Mutating a minibinder against a bacterial sialate O-acetylesterase domain-containing protein

Target sequence: MIAPLIPYAIRGAIWYQGESNTSRAEEYRVLFPTLISSWRKNWKQGDFPFYFVQLANFMARVDSPTESEWAELREAQFLTLKVKNTGMAVAIDIGDAADIHPKNKQDVGKRLALWAMAKIYKRNIEYSGPLYKSVEFKHGKAILTFDHVDGGLEIKGGNELKGFAIAGKDGKFVWANAKIEKDKVIVWSPKIPEPKAVRYGWADNPAVNLYNKAGLPASPFRTDGPKK

Starting binder: QDYSLTSVEAPLRVRVAGKDFNAVLSELTLKIGDKSLTGFGVFVDNEDEEFDDDEEIIKLPPADVDVSSKAPEIIKKAKEKGGKILEIEF

Folding the sequences together gives this model.
């Protein structure tokens, strides 16, 4: 039921691309939505479904919060979901540190098919991992909300959430504590008494484990990204 | 504002699990000023086109192959066949 099923499940486009653009995520945030709208206009098939694959994890892991061009490109892909009738397969947990093009196409295909099954074929299923929605800073903590939390949020592989970083007004990130409360994530650090920003999975190859109960991984994000 | 979109297209007839459907592999290039974006997309149209089942079928590796890395080769083959449909089986 894997990649061979995708052609049956989709009446639309599948897009595989991104790795060569990691140095120009800011441009990609504009170019990718524009490519989609231009293709739809020239193809004259309406706002046909357009499903794409987010950059997988790649390269060595790092021991401290850092800037990441790969994370910025994943953000550009995530922000493209604002385009009508689009879908995104998150691949942050199925990549390879040594291989820029991950070999596990079966999991990619399954995740793409979930979007098609839910949106084209109208099945009542969860079709995405958690997608960052909003943050509220309150009493020294960050309170995060997500879309795609039906059935709840879950920690995979242990009892600790990984991959959260937090910063105050100086913008210097430290690794943070995080916990699930119902359908929200609470993030804090004693080192950051007045938090102003949170990042999740903000690395080339992040160590992350936030999922929903459907077993789908959360997309990486930052709360301190460019404003719309 | 002023932008262009160009494409190079390879029409495909894809057979998956004994069922046929039409697809188009496109190499798309968007240009805005001095910036550009090139990539590959596959549009799958599950409306039937009437093709004979004994037409030549090019078998691809299992579906875990990165289609984007194969796209230039597939487009080249389609052009060599005079733009005729390239049959693909998964």
């Amino acid at each position: 039921m894997i990649a061979p099923l995708i052609p049956y499940a989709i009446r639309g486009a599948i897009w595989y691309q991104g790795e060569s653009n990691t140095s120009r995520a800011e441009e990609y945030r504009v170019l990718f939505p524009t490519l989609i709208s231009s293709w739809r206009k020239n193809w004259k098939q309406g706002d046909f479904p357009f499903y794409f694959v987010q950059l997988a994890n790649f390269m060595a892991r790092v021991d401290s919060p850092t800037e990441s061009e790969w994370a910025e490109l994943r953000e550009a892909q995530f922000l493209t979901l604002k385009v009508k009738n689009t879908g995104m397969a998150v691949a942050i947990d199925i990549g390879d540190a040594a291989d820029i093009h991950p070999k596990n196409k079966q999991d990619v295909g399954k995740r793409l098919a979930l979007w098609a099954m839910a949106k084209i074929y109208k099945r009542n299923i969860e079709y995405s991992g958690p997608l960052y929605k909003s943050v509220e800073f309150k009493h020294g903590k960050a309170i995060l909300t997500f879309d795609h939390v039906d059935g709840g949020l879950e920690i995979k592989g242990g009892n600790e959430l990984k991959g959260f970083a937090i910063a105050g007004k100086d913008g210097k990130f430290v690794w943070a504590n995080a916990k699930i409360e119902k359908d929200k994530v609470i993030v804090w650090s004693p080192k950051i008494p007045e938090p102003k920003a949170v990042r999740y999975g903000w690395a080339d190859n992040p160590a992350v484990n936030l999922y929903n109960k459907a077993g789908l991984p959360a997309s990486p994000f930052r709360t301190d990204g460019p404003k719309k | 504002q002023d932008y262009s979109l160009t494409s190079v297209e390879a029409p495909l007839r894809v057979r998956v699990a004994g069922k046929d459907f039409n697809a188009v592999l496109s190499e798309l290039t968007l240009k805005i000023g001095d910036k550009s974006l090139t990539g590959f997309g596959v549009f799958v149209d599950n409306e039937d086109e009437e093709f004979d089942d004994d037409e030549e079928i090019i078998k691809l590796p299992p579906a875990d192959v990165d289609v984007s890395s194969k796209a230039p080769e597939i487009i080249k083959k389609a052009k060599e066949k005079g733009g005729k449909i390239l049959e693909i089986e998964f």

The site centred on a target strand (G12 to Y16) and a neighbouring helical surface (E27 to W43). The binder's third strand paired with the target strand through backbone hydrogen bonds, while side chains from its sheet lay against the helical surface. Every structure and outcome here was computed, with nothing measured experimentally. Each mutant was made from, and compared with, the current lead, which at first was the starting binder.

1. Binder mutations L28->E, S36->P and V42->I came first. L28 had packed against target W15, L35 and W39, while S36 and V42 made backbone hydrogen bonds to target R24 and I14. Predicted binding was weaker, and no reliable pose emerged. Burying a charge or putting proline in a strand could each explain that.

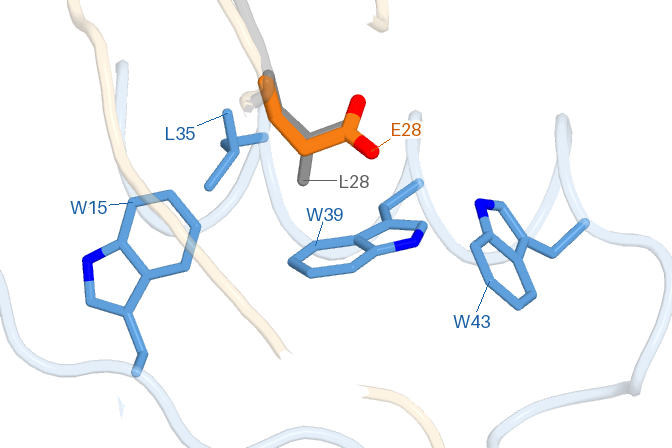
Binder L28->E near target W15, L35, W39 and W43, with the old side chain gray, the new one orange and target residues blue. These views use one predicted model apiece and draw its polar contacts as dashes; the text goes by what most predictions agree on, which may be fewer bonds.

2. L37->Y changed only a binder leucine nestled among target Y28, L31, F32 and L35. The modelled interaction got weaker, leaving the placement uncertain. A rigid ring with a polar tip probably fitted this greasy spot poorly.

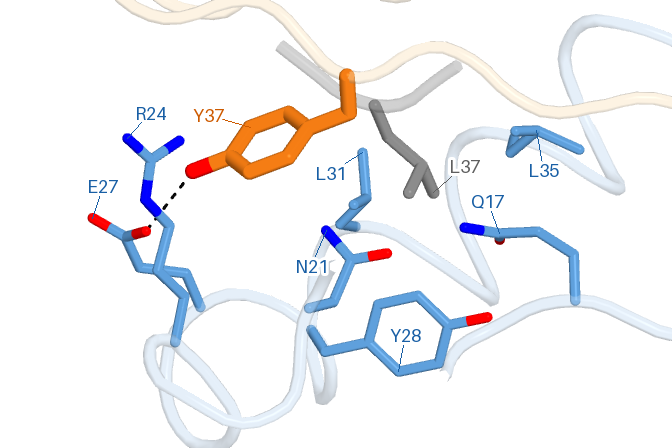
Binder L37->Y with target Y28, L31 and L35.

3. L28->D, K35->R and D66->T altered the leucine on target W15, L35 and W39, a salt bridge to target E27, and a contact with target K105. Predicted affinity fell sharply, with no dependable pose. Aspartate in a hydrophobic patch was the likeliest culprit, though it was not tested alone.

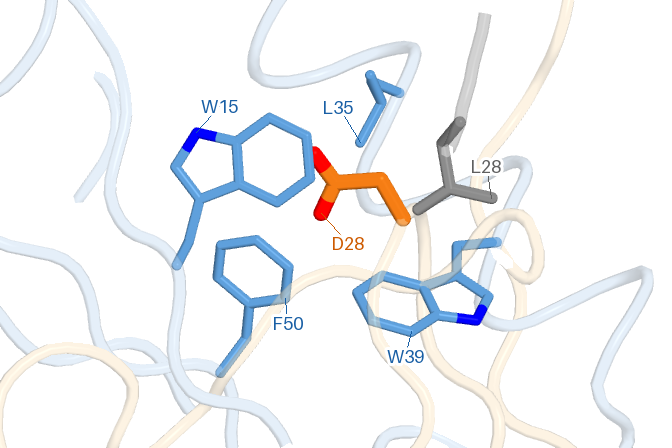
Binder L28->D with target W15, L35, W39 and F50.

4. Next were Y3->F, K19->E and F40->Y. Binder Y3 had hydrogen-bonded to target S38, K19 had no steady partner, and F40 grazed target I14 to Y16. The modelled interface deteriorated and could not be placed with confidence. Losing the Y3 hydroxyl may have contributed.

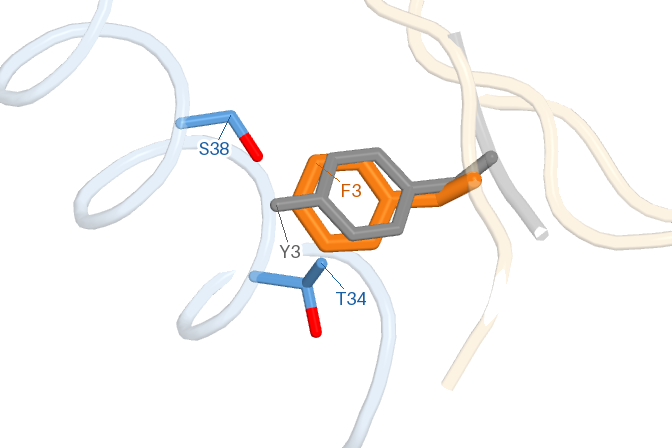
Binder Y3->F with target T34 and S38.

5. L30->Y, F43->N and V44->I all lay in the binder's sheet. L30 had touched target L31, T34 and L35, F43 sat against target G12, W43, Q45 and F48, and V44 paired with the target G12 backbone. Predicted binding was far weaker, and the pose was unresolved. Asparagine plausibly could not replace the ring's packing, although tyrosine might also have crowded its neighbours.

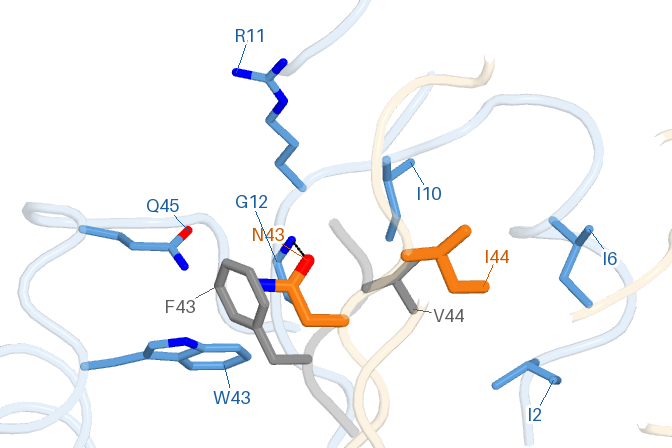
Binder F43->N and V44->I with target I10, R11, G12, W43 and Q45.

6. P61->F replaced a proline in the binder's helix that had no steady target contact. The modelled interface improved greatly, and this became the current lead. The pose shifted, and F61 packed against target Y8, I10, G109, L112, A113 and A116. The small glycine and alanine residues apparently left a hydrophobic pocket with room for a ring. Removing proline may also have steadied the helix.

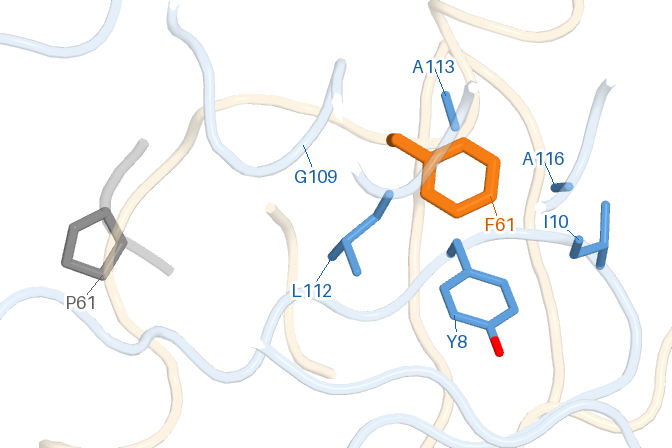
Binder P61->F with target Y8, I10, G109, L112, A113 and A116.

7. L28->P, L37->N and D66->E changed the two leucines around target L35, plus an aspartate that now contacted target P4 and L5. Predicted affinity dropped steeply, and no trustworthy pose remained. The likely cost was losing two hydrophobic anchors while putting proline in a strand.

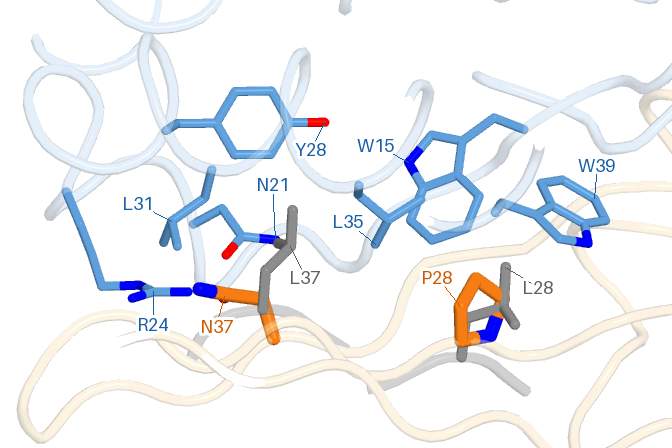
Binder L37->N and L28->P with target W15, Y28, L31, L35 and W39.

8. L28->I and F61->A changed the binder residues on target W15, L35 and W39 and in the pocket around target A113. The modelled interaction got weaker. I28 kept the same partners, but A61 reached only target G109, and the pose moved. That suggested the emptied pocket was the larger problem.

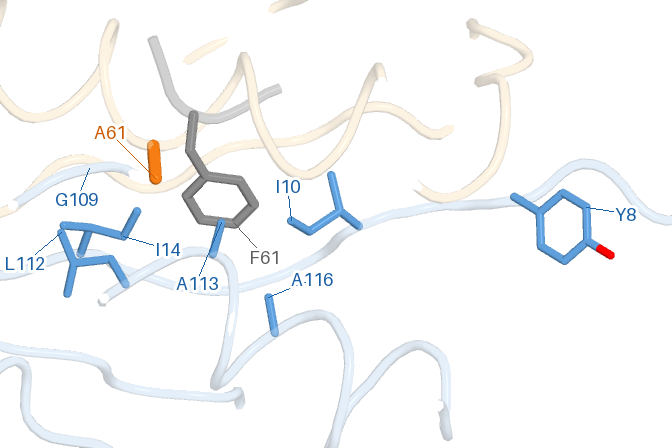
Binder F61->A with target I10, G109, L112, A113 and A116.

9. N46->K, F61->L and D66->Q involved the pocket ring and two binder residues hydrogen-bonded to the target backbone, at A9 and L5 respectively. Together they were expected to hurt. Both hydrogen bonds disappeared, and L61 packed only against target A113. Leucine seemed too small for the pocket, but the lost bonds could also have mattered.

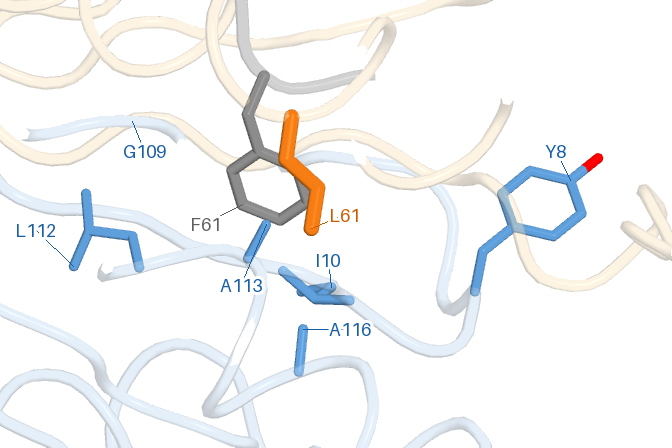
Binder F61->L with target I10, G109, L112, A113 and A116.

10. P62->V and I88->L changed a helix proline that brushed target I6 and P7, and a strand residue with no steady target contact. Predicted affinity rose, making this the current lead. V62 packed on target Q106 and G109, F61 also reached target Y51, and L88 stayed out of contact. Extra packing and a more regular helix were plausible reasons, though valine was not tested alone.

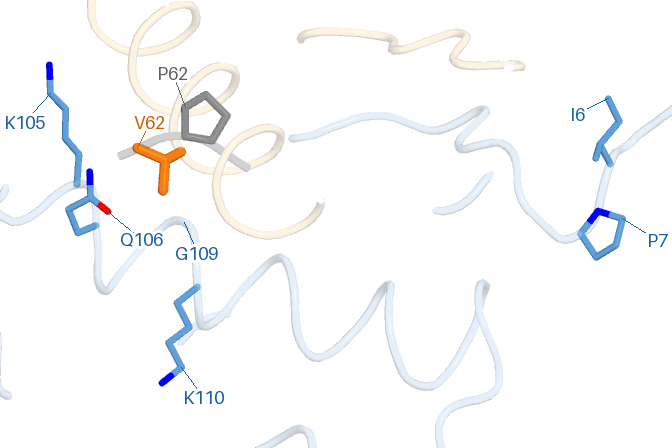
Binder P62->V with target I6, P7, Q106 and G109.

11. G41->M, I58->Y and V62->N followed. Binder G41 had lightly touched target I14, W15 and W39, I58 lay on target K110 and M117, and V62 on target Q106 and G109. Predicted binding was weaker. M41 packed on target W15, W39 and F50, and Y58 added target A113, while N62 lost target G109. The added bulk evidently did not pay off, and asparagine may have suited the helix poorly.

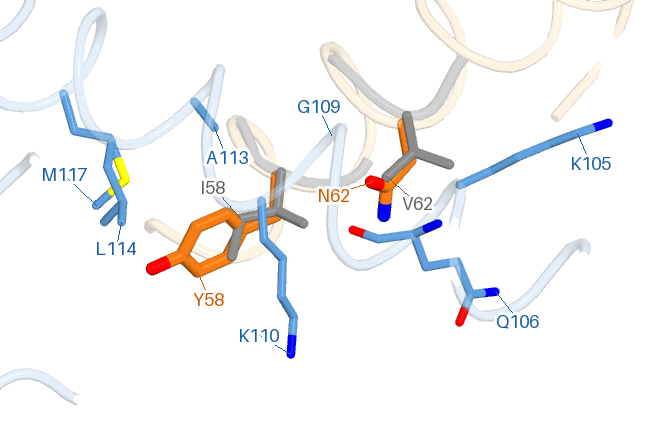
Binder I58->Y and V62->N with target Q106, G109, K110, A113 and M117.

12. K35->E, G41->F and I58->M altered the salt bridge to target E27, the glycine near target W15, and the contact with target K110 and M117. The modelled interface deteriorated badly, with no credible pose. Repulsion between glutamates or crowding by the new ring could have been responsible.

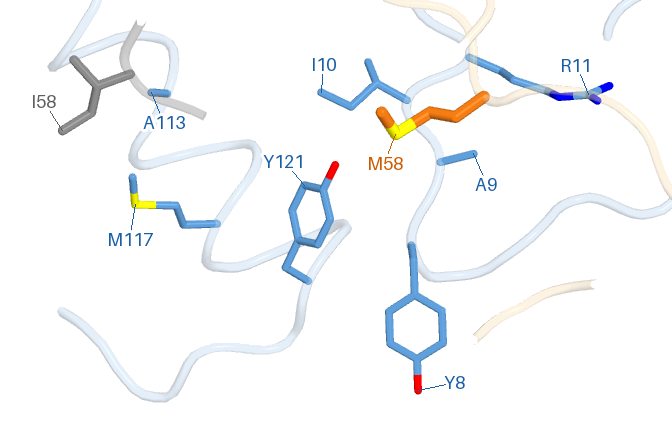
Binder I58->M with target A113, M117 and Y121.

13. D54->E, F61->W and S68->G changed a salt bridge to target R123, the pocket ring, and a contact with target Y16. Predicted affinity was about the same, so the current lead stayed. E54 kept the bridge, W61 occupied much the same pocket, and G68 lost its contact. The pocket apparently accepted a larger aromatic.

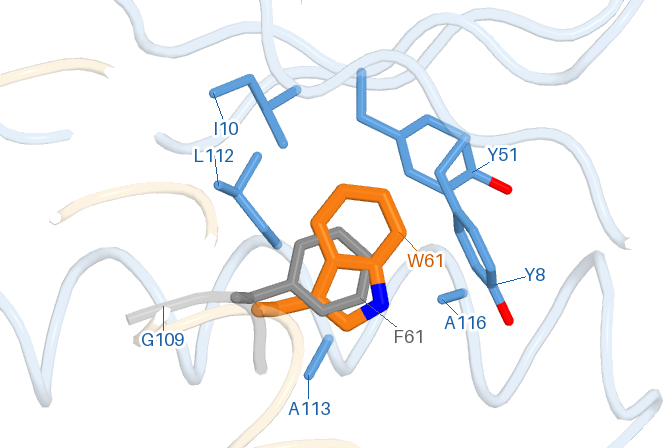
Binder F61->W with target I10, Y51, G109, L112, A113 and A116.

14. I32->R, L37->M and D53->N came next. Binder I32 had packed on target L31 and T34, L37 sat among target Y28, L31, F32 and L35, and D53 skimmed target R123. Predicted binding was essentially unchanged, and the mutant was not kept. R32 made only glancing contact, while M37 retained leucine's partners. Flexible, nonpolar methionine probably adapted where tyrosine could not.

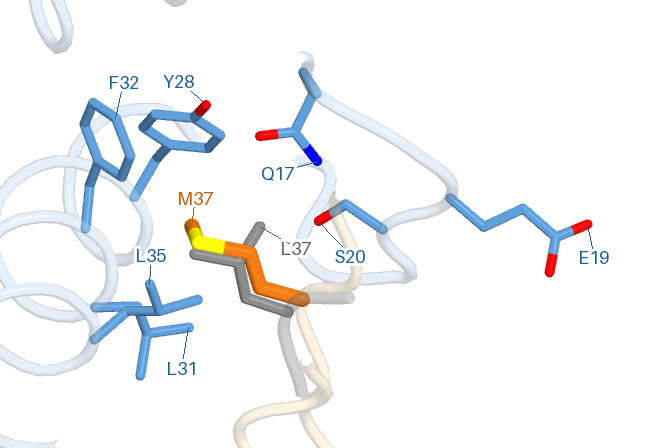
Binder L37->M with target Y28, L31, F32 and L35.

15. S36->A and F51->Y changed binder residues that grazed target L31 and Y121, while F61->A changed the pocket residue. The modelled interaction weakened. Binder Y51 now packed on target Y121, but A61 held only target I10, G109 and A113. Again, an underfilled pocket was the likely reason.

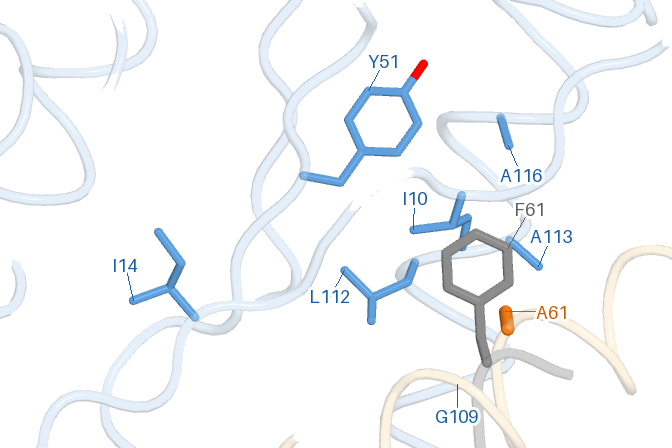
Binder F61->A with target I10, I14, Y51, G109, L112, A113 and A116.

16. L5->H, F40->W and V65->N were combined. Binder L5 had packed on target S38 and W39, F40 sat loosely by target I14 to Y16, and V65 touched target K105 and V108. Predicted affinity fell a long way. H5 switched to hydrogen-bonding with target N42, W40 made little contact, and N65 bonded to the target K105 backbone. The new polar bonds seemingly did not compensate for lost hydrophobic packing.

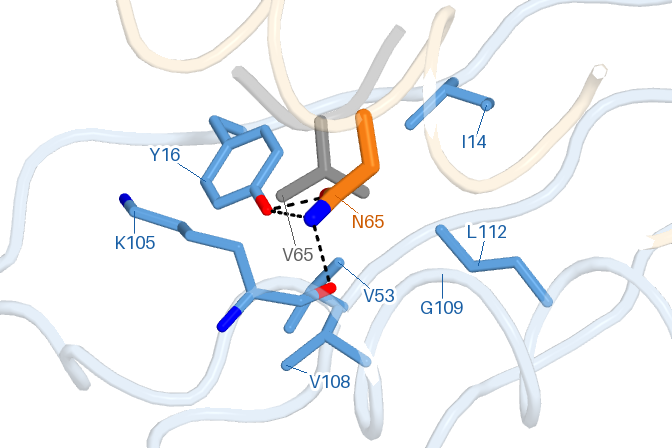
Binder V65->N with target Y16, K105 and V108.

17. E47->D, D64->L and D66->E changed salt bridges to target R11 and K105, and an aspartate lying against target I14. The modelled interaction got stronger, and this became the current lead. D47 kept its bridge, L64 packed on target I14, and E66 touched target K105 without a bridge. The contacts did not explain the gain, though leucine should suit an isoleucine neighbour better than a charge does.

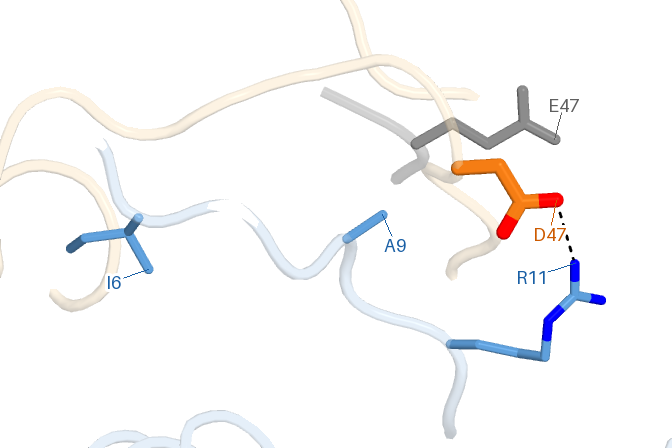
Binder E47->D with target I6, A9 and R11.

18. L5->I, V24->F and D47->I altered binder contacts with target S38 and W39, W43, and R11, respectively. The combination was expected to hurt. I5 barely reached target S38, F24 moved from target W43 to target L5, and I47 could not form the salt bridge. Any of these losses could have contributed.

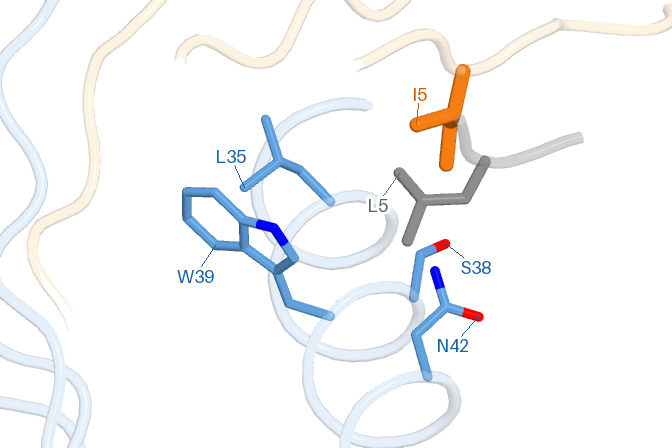
Binder L5->I with target L35, S38, W39 and N42.

The best design was mutant 17, carrying P61->F, P62->V, I88->L, E47->D, D64->L and D66->E. Its predicted binding was far stronger than the starting binder's, and its modelled interface was confident.

Final binder: QDYSLTSVEAPLRVRVAGKDFNAVLSELTLKIGDKSLTGFGVFVDNDDEEFDDDEEIIKLFVALVEVSSKAPEIIKKAKEKGGKILELEF

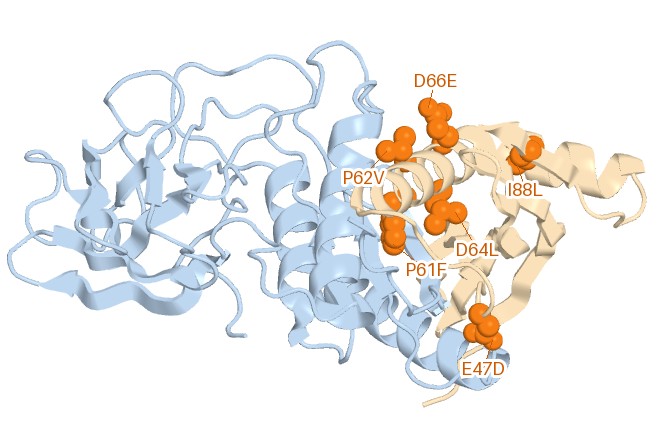
The final complex, with the target pale blue, the binder pale orange, and side chains that differ from the start as orange spheres.

The predictions favored, above all, an aromatic at binder position 61, filling the pocket lined by target I10, G109, L112, A113 and A116. Phenylalanine served, tryptophan appeared tolerated, and mutants with alanine or leucine fared worse. Around it, they favored nonpolar helix residues at binder positions 58, 62, 64 and 65, in place of the prolines and aspartate that had occupied some of this face.

On the binder's sheet, they favored keeping L5, L28, L30 and F43 against the target's L31 to W43 surface, leucine or methionine at 37, and the backbone pairing of V42 and V44 with target I14 and G12. Binder acids at 45, 47 and 54 complemented target R11 and R123. Most of this evidence came from combined mutations, but it argued against polar or charged replacements for the hydrophobic anchors, proline in the strands, and added bulk at binder positions 37 and 41.